The target is a bacterial glutaredoxin.

Target sequence: MTTITIYTTSYCPYCVRAKQLLDNKQVAYQEIDVSDRSLRSKMTELTGGTTVPQIVINGQATGGCDELYALERAGELDKLLS

Starting minibinder: SNNLSPAELEANIREAAASMRDFFNRLPPDEDPRAFFRWLMRHARRKGAARRILAAFRRVFEEWLRRQQ

In silico complex, binder last:
Amino acid sequence: MTTITIYTTSYCPYCVRAKQLLDNKQVAYQEIDVSDRSLRSKMTELTGGTTVPQIVINGQATGGCDELYALERAGELDKLLS
Amino acid sequence: SNNLSPAELEANIREAAASMRDFFNRLPPDEDPRAFFRWLMRHARRKGAARRILAAFRRVFEEWLRRQQ
């Protein structure tokens, strides 16, 4: 299943942090490396965000690492991942 | 990927250092910073991060550790 997409770079500690949460949920996700700046522009068109990570769940851009963890703290992340 | 121009690599190194500094300054007190740093280095190496980016991570982390004294 590929309903979760995370945009990352290899040098992004917040990307690592976000992936730790997704891994703890034992969900599959597609990772798109945007170290190439033209790919970064494509991410921004799709998500509205200019920094990594950006997480898209079921076609909805949900923001970055802080936003993912806020969803978890609010008890809302599991509903989105179902 | 590793197909970055020299200018793109320099920009990525600056972004990495800045992001790393911000991340560790915001690390929750119940997290182990050394354990996370080791995990981050392993992850970045697996993903093929340029050697200069890995060196920048180490430099920033060592500077951050000194400031915790």

All structures and outcomes described here come from computational prediction of the complex and its interface, and none is measured.

## Candidate 1: N12D

N12D, in the binder's first helix, leaves predicted binding unchanged. Asn12 lies against target Tyr11 and hydrogen bonds to both it and Arg37. Aspartate keeps the Tyr11 contacts and forms a salt bridge with Arg37, but some packing by the binder's second helix is lost, which may offset the new charge pair. The starting design remains the best design so far.

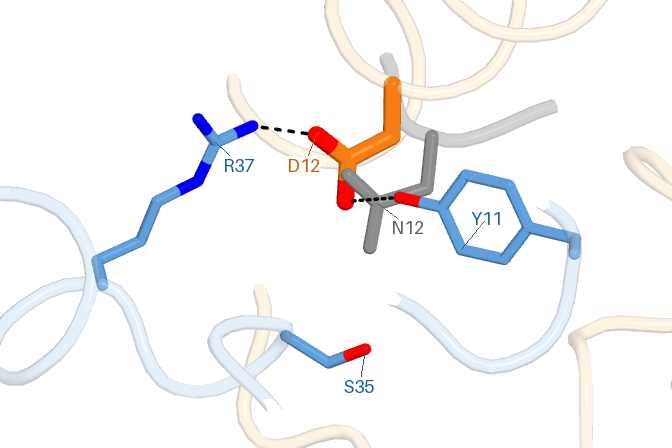
N12D beside target Tyr11, Ser35 and Arg37, with the old side chain in gray, the new one in orange and target residues in blue. Only one of the repeated predictions is pictured each time, with dashes for its possible hydrogen bonds; the text goes by what most predictions agree on, which may be fewer bonds.

## Candidate 2: E15Y

Predicted affinity decreases with E15Y. From the first helix, Glu15 forms salt bridges with target Arg37 and Arg40 and a hydrogen bond to Tyr11. The tyrosine cannot be placed reliably, so its contacts are uncertain. Removing a negative charge from beside these arginines is the likely cost, and Glu15 stays.

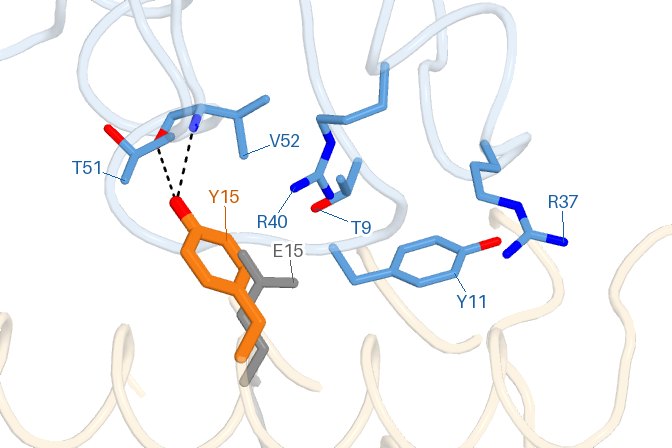
E15Y among target residues including Tyr11, Arg37 and Arg40.

## Candidate 3: A16F

A16F ranks about level with the starting design and is not kept. Alanine and phenylalanine both rest against target Tyr11 from the first helix, so the larger side chain finds no new partner. Elsewhere, binder Phe36 trades target Arg17 for Pro13, and binder Trp39 loses target Gln20.

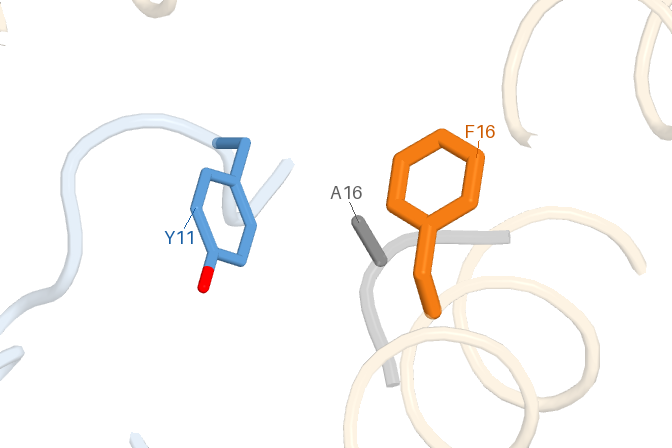
A16F next to target Tyr11.

## Candidate 4: M20Y

M20Y, also in the first helix, is expected to hurt binding. Met20 only grazes target Pro13, whereas tyrosine settles against it, and binder Pro28 gains contact with target Arg17. However, binder Asn12 loses its hydrogen bond and packing with target Tyr11, and binder Phe36 leaves Arg17. The rigid ring may shift the binder enough to cost more than it adds, and Met20 is retained.

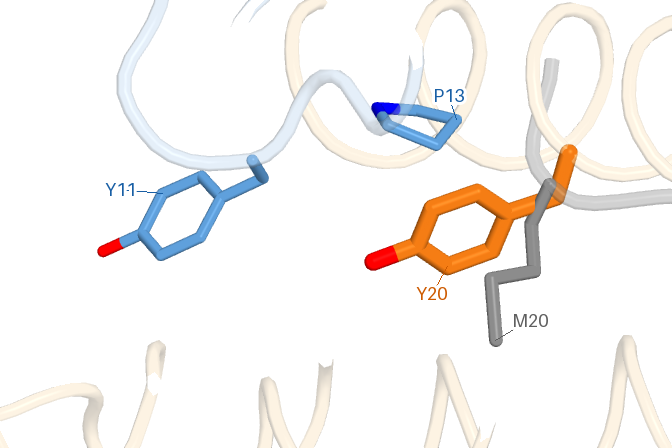
M20Y with target Tyr11 and Pro13.

## Candidate 5: L4G

L4G makes no appreciable difference to predicted binding and is set aside. Leu4, in the loop before the first helix, only brushes target Ser35 and Asp36, and glycine has no lasting contact. A hydrophobic side chain at this polar edge probably contributes little.

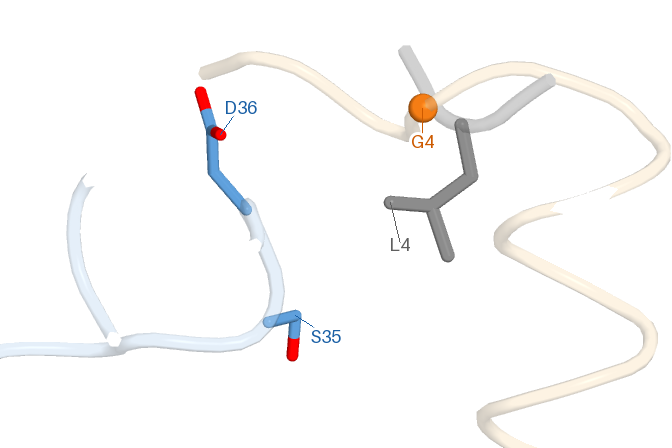
L4G near target Ser35 and Asp36.

## Candidate 6: I53Y

With I53Y in the third helix, predicted affinity holds steady. Tyrosine leans on target Tyr11 as isoleucine does, and its hydroxyl gains no hydrogen bond to the target. Binder Asn12 also loses its hydrogen bond to Tyr11. The extra bulk appears tolerated without adding anything, and Ile53 stays.

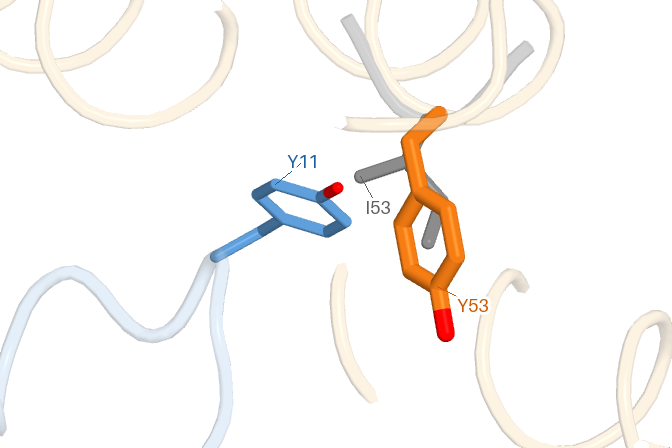
I53Y beside target Tyr11.

## Candidate 7: A44L

Predicted binding is unchanged by A44L, which is not carried forward. Ala44, in the second helix, makes marginal contact with target Ser10, while the longer leucine reaches Tyr11. Hydrogen bonds from binder Asn12 to target Tyr11 and from binder His43 to target Lys19 disappear, possibly cancelling the added packing.

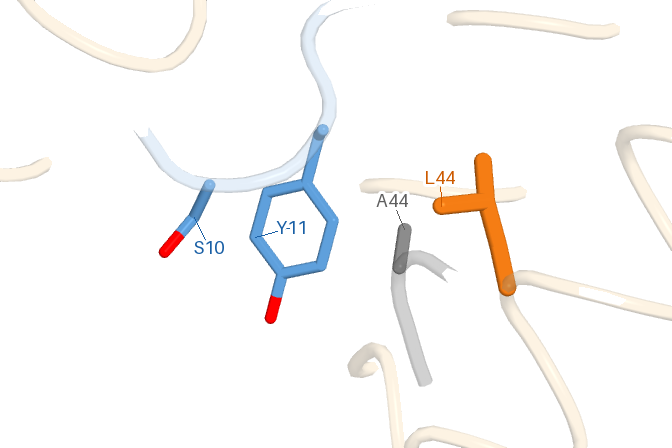
A44L with target Ser10 and Tyr11.

## Candidate 8: E31S

E31S is expected neither to help nor to hurt. Binder Glu31, in the loop between the first two helices, lies along target Arg17 and forms a salt bridge with it. The short, neutral serine has no stable target contact, and some second-helix packing goes too. The salt bridge may be worth little because water competes for such charges. Glu31 remains.

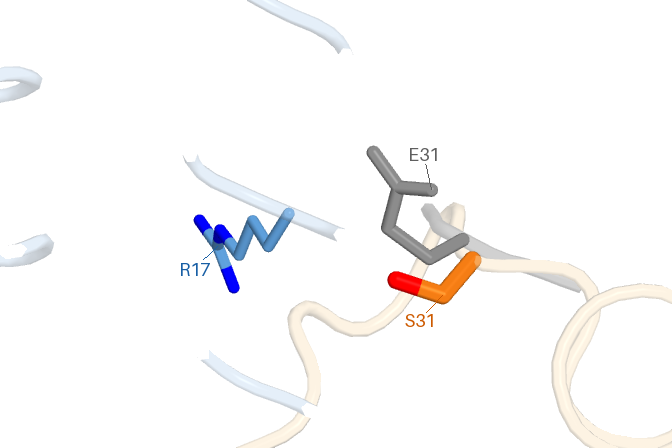
E31S near target Arg17.

## Candidate 9: F36G

F36G ranks about the same as the best design so far and is not adopted. In the second helix, Phe36 covers target Val16, Arg17 and Gln20. Glycine gives up all of this, and binder Trp39 loses Gln20 as well. The contacts do not explain why removing so much packing costs so little.

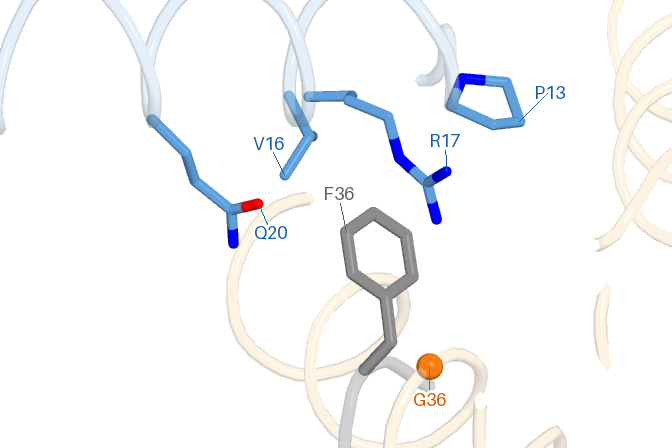
F36G opposite target Pro13, Val16, Arg17 and Gln20.

## Candidate 10: L40Y

Predicted affinity stays level with L40Y. Leu40, in the second helix, meets the nonpolar surface of target Pro13 and Val16. Tyrosine preserves those contacts, extends to target Tyr11 and hydrogen bonds to its backbone. The cost of taking the hydroxyl out of water may balance the gain, and Leu40 is retained.

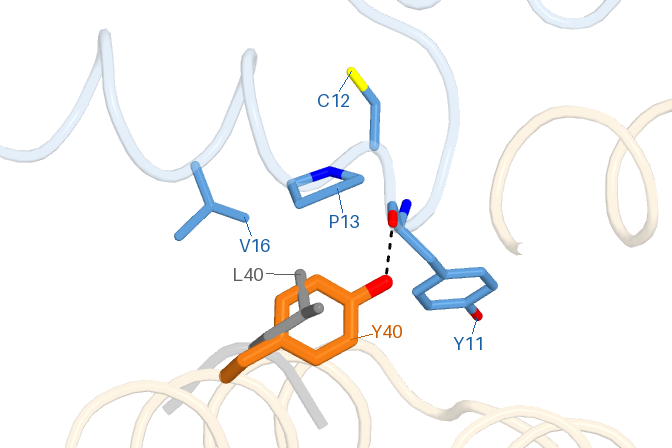
L40Y with target Tyr11, Cys12, Pro13 and Val16.

## Candidate 11: A44I

A44I leaves the ranking where it is. Like leucine at this position, isoleucine reaches target Tyr11 while the hydrogen bond between binder His43 and target Lys19 is lost. Binder Leu4 also makes fuller contact with target Ser35 and Asp36. Both larger side chains seem to exchange one contact for another, and Ala44 stays.

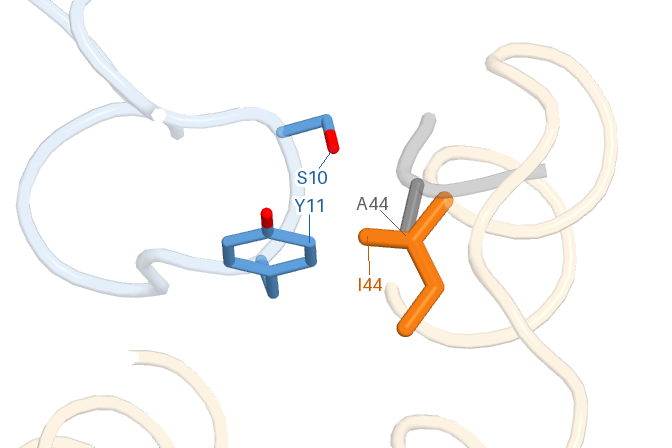
A44I beside target Ser10 and Tyr11.

## Candidate 12: E31Q

E31Q has no clear effect on predicted binding and is not kept. Glutamine is about the size of glutamate but uncharged, and the salt bridge with target Arg17 gives way to a glancing contact. Binder Phe36 and Trp39 lose target Arg17 and Gln20, respectively. As with serine, the loop's charge appears dispensable.

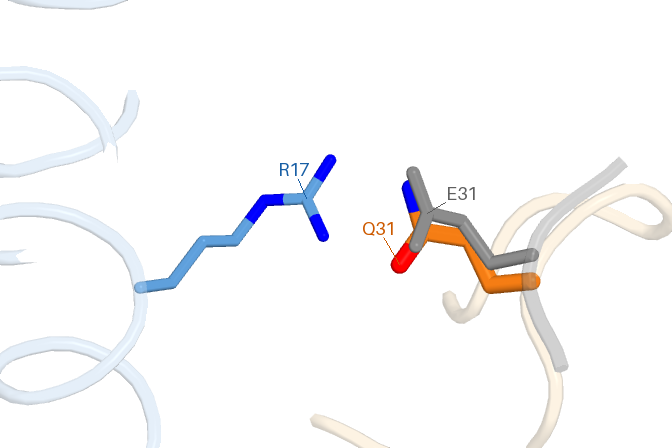
E31Q next to target Arg17.

## Candidate 13: A16G

Predicted binding is improved by A16G, which becomes the best design so far. Ala16 presses against target Tyr11, whereas glycine hardly reaches it, and no other contact is gained or lost. The contacts alone do not explain the benefit, especially as glycine usually destabilizes a helix. Removing the methyl group may let Tyr11 sit more comfortably, but phenylalanine is tolerated here, so there is no simple penalty for size.

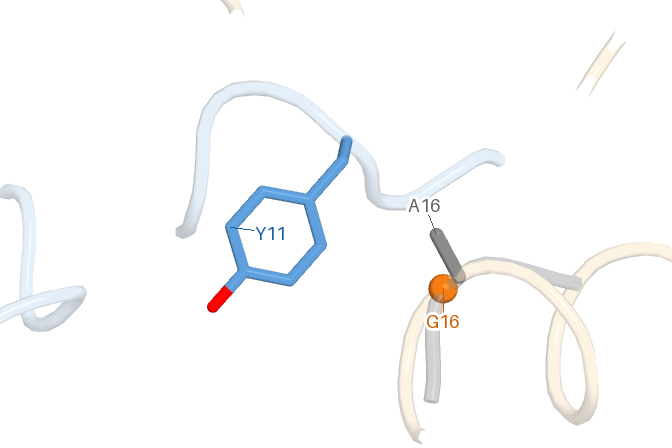
A16G beside target Tyr11.

## Candidate 14: W39F

Adding W39F to the A16G design increases predicted affinity. In the second helix, Trp39 contacts target Val16 and Gln20, while phenylalanine keeps only Val16. Binder Arg26, in the first helix, gains packing against target Tyr14. The smaller, wholly nonpolar ring may suit Val16 and allow the binder to seat better. A16G+W39F is carried forward.

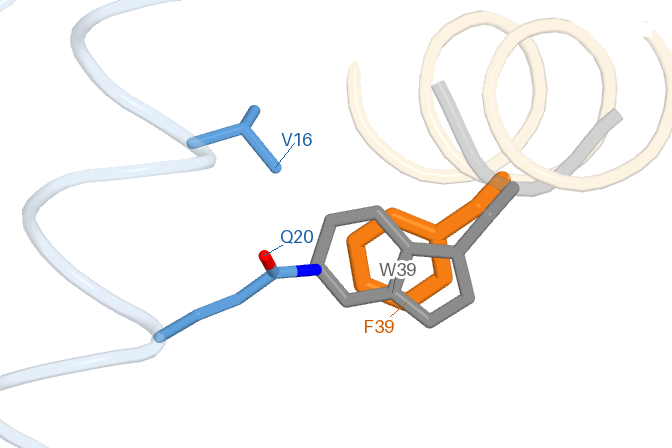
W39F with target Val16 and Gln20.

## Candidate 15: F57Q

F57Q, made on A16G+W39F, ranks higher and is kept. Phe57, in the third helix, offers target Tyr11 only packing. Glutamine maintains that contact and adds a hydrogen bond to the Tyr11 backbone, while binder Glu15 regains the hydrogen bond to Tyr11 that it has in the starting design. Loops often leave backbone groups free to pair, so an amide plausibly suits this part of the target better than a phenyl ring.

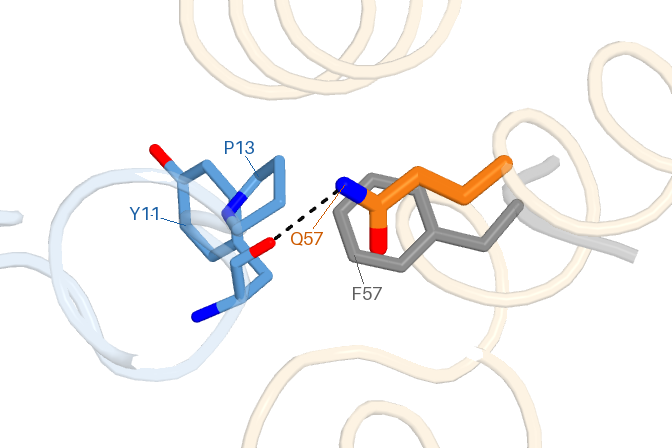
F57Q near target Tyr11 and Pro13.

## Candidate 16: E31Q

On A16G+W39F+F57Q, the E31Q mutation leaves predicted binding unchanged. The salt bridge with target Arg17 becomes a hydrogen bond. Binder Lys47 gains a salt bridge with the target's own Glu31 but also approaches the positive charge of target Lys19. These changes may roughly balance, and the mutation is not kept.

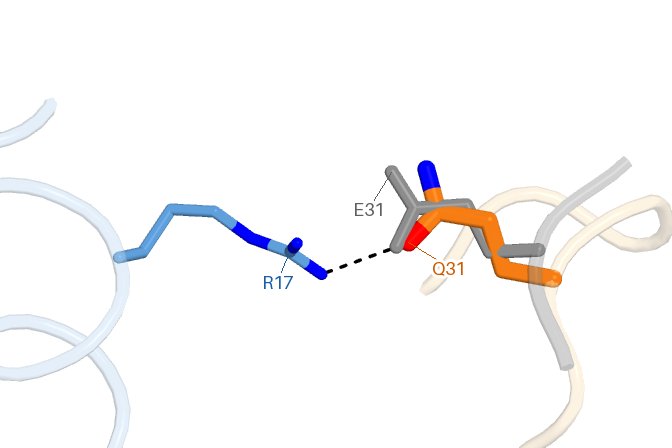
E31Q with target Arg17.

## The final design

The best design overall is A16G+W39F+F57Q. It ranks far higher than the starting design, and its interface is predicted with confidence.

Final sequence: SNNLSPAELEANIREGAASMRDFFNRLPPDEDPRAFFRFLMRHARRKGAARRILAAQRRVFEEWLRRQQ

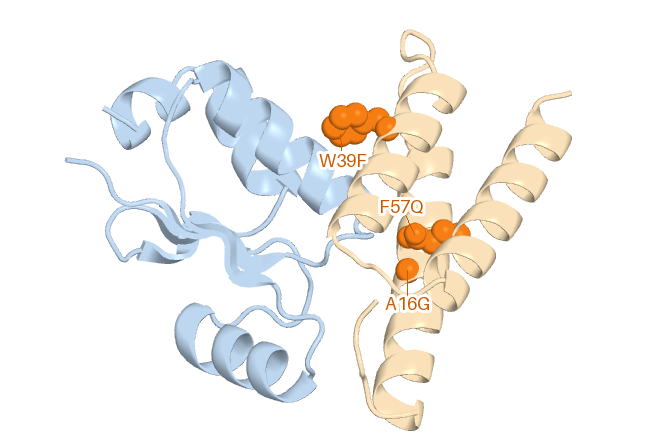
The whole final complex, with the target in pale blue, the binder in pale orange and the side chains that differ from the start as orange spheres.

## What this target wants from a binder

The predictions favor a binder that surrounds target Tyr11 with both packing and hydrogen bonds. Binder Asn12, Ala44, Ala49 and Ile53 lie against it, glycine is the best residue tried at position 16, and an amide at 57 reaches its backbone. An acidic side chain at 15 pairs with target Arg37 and Arg40.

Along the target helix bearing Pro13, Tyr14 and Val16, the favored surface is largely nonpolar, built from binder Phe23, Phe36, Leu40 and phenylalanine in preference to tryptophan at 39. Polar contacts border it: binder Asp22 and Arg26 hydrogen bond to target Tyr14, Arg26 pairs with target Asp66, and binder His43 bonds to target Lys19. No mutation tests these polar residues or Phe23 directly.

The changes to avoid are tyrosine at binder positions 15 and 20. Extra bulk at 16, 40, 44 or 53 brings no predicted gain, while binder Leu4, Glu31 and Phe36 can each be cut back individually at little predicted cost.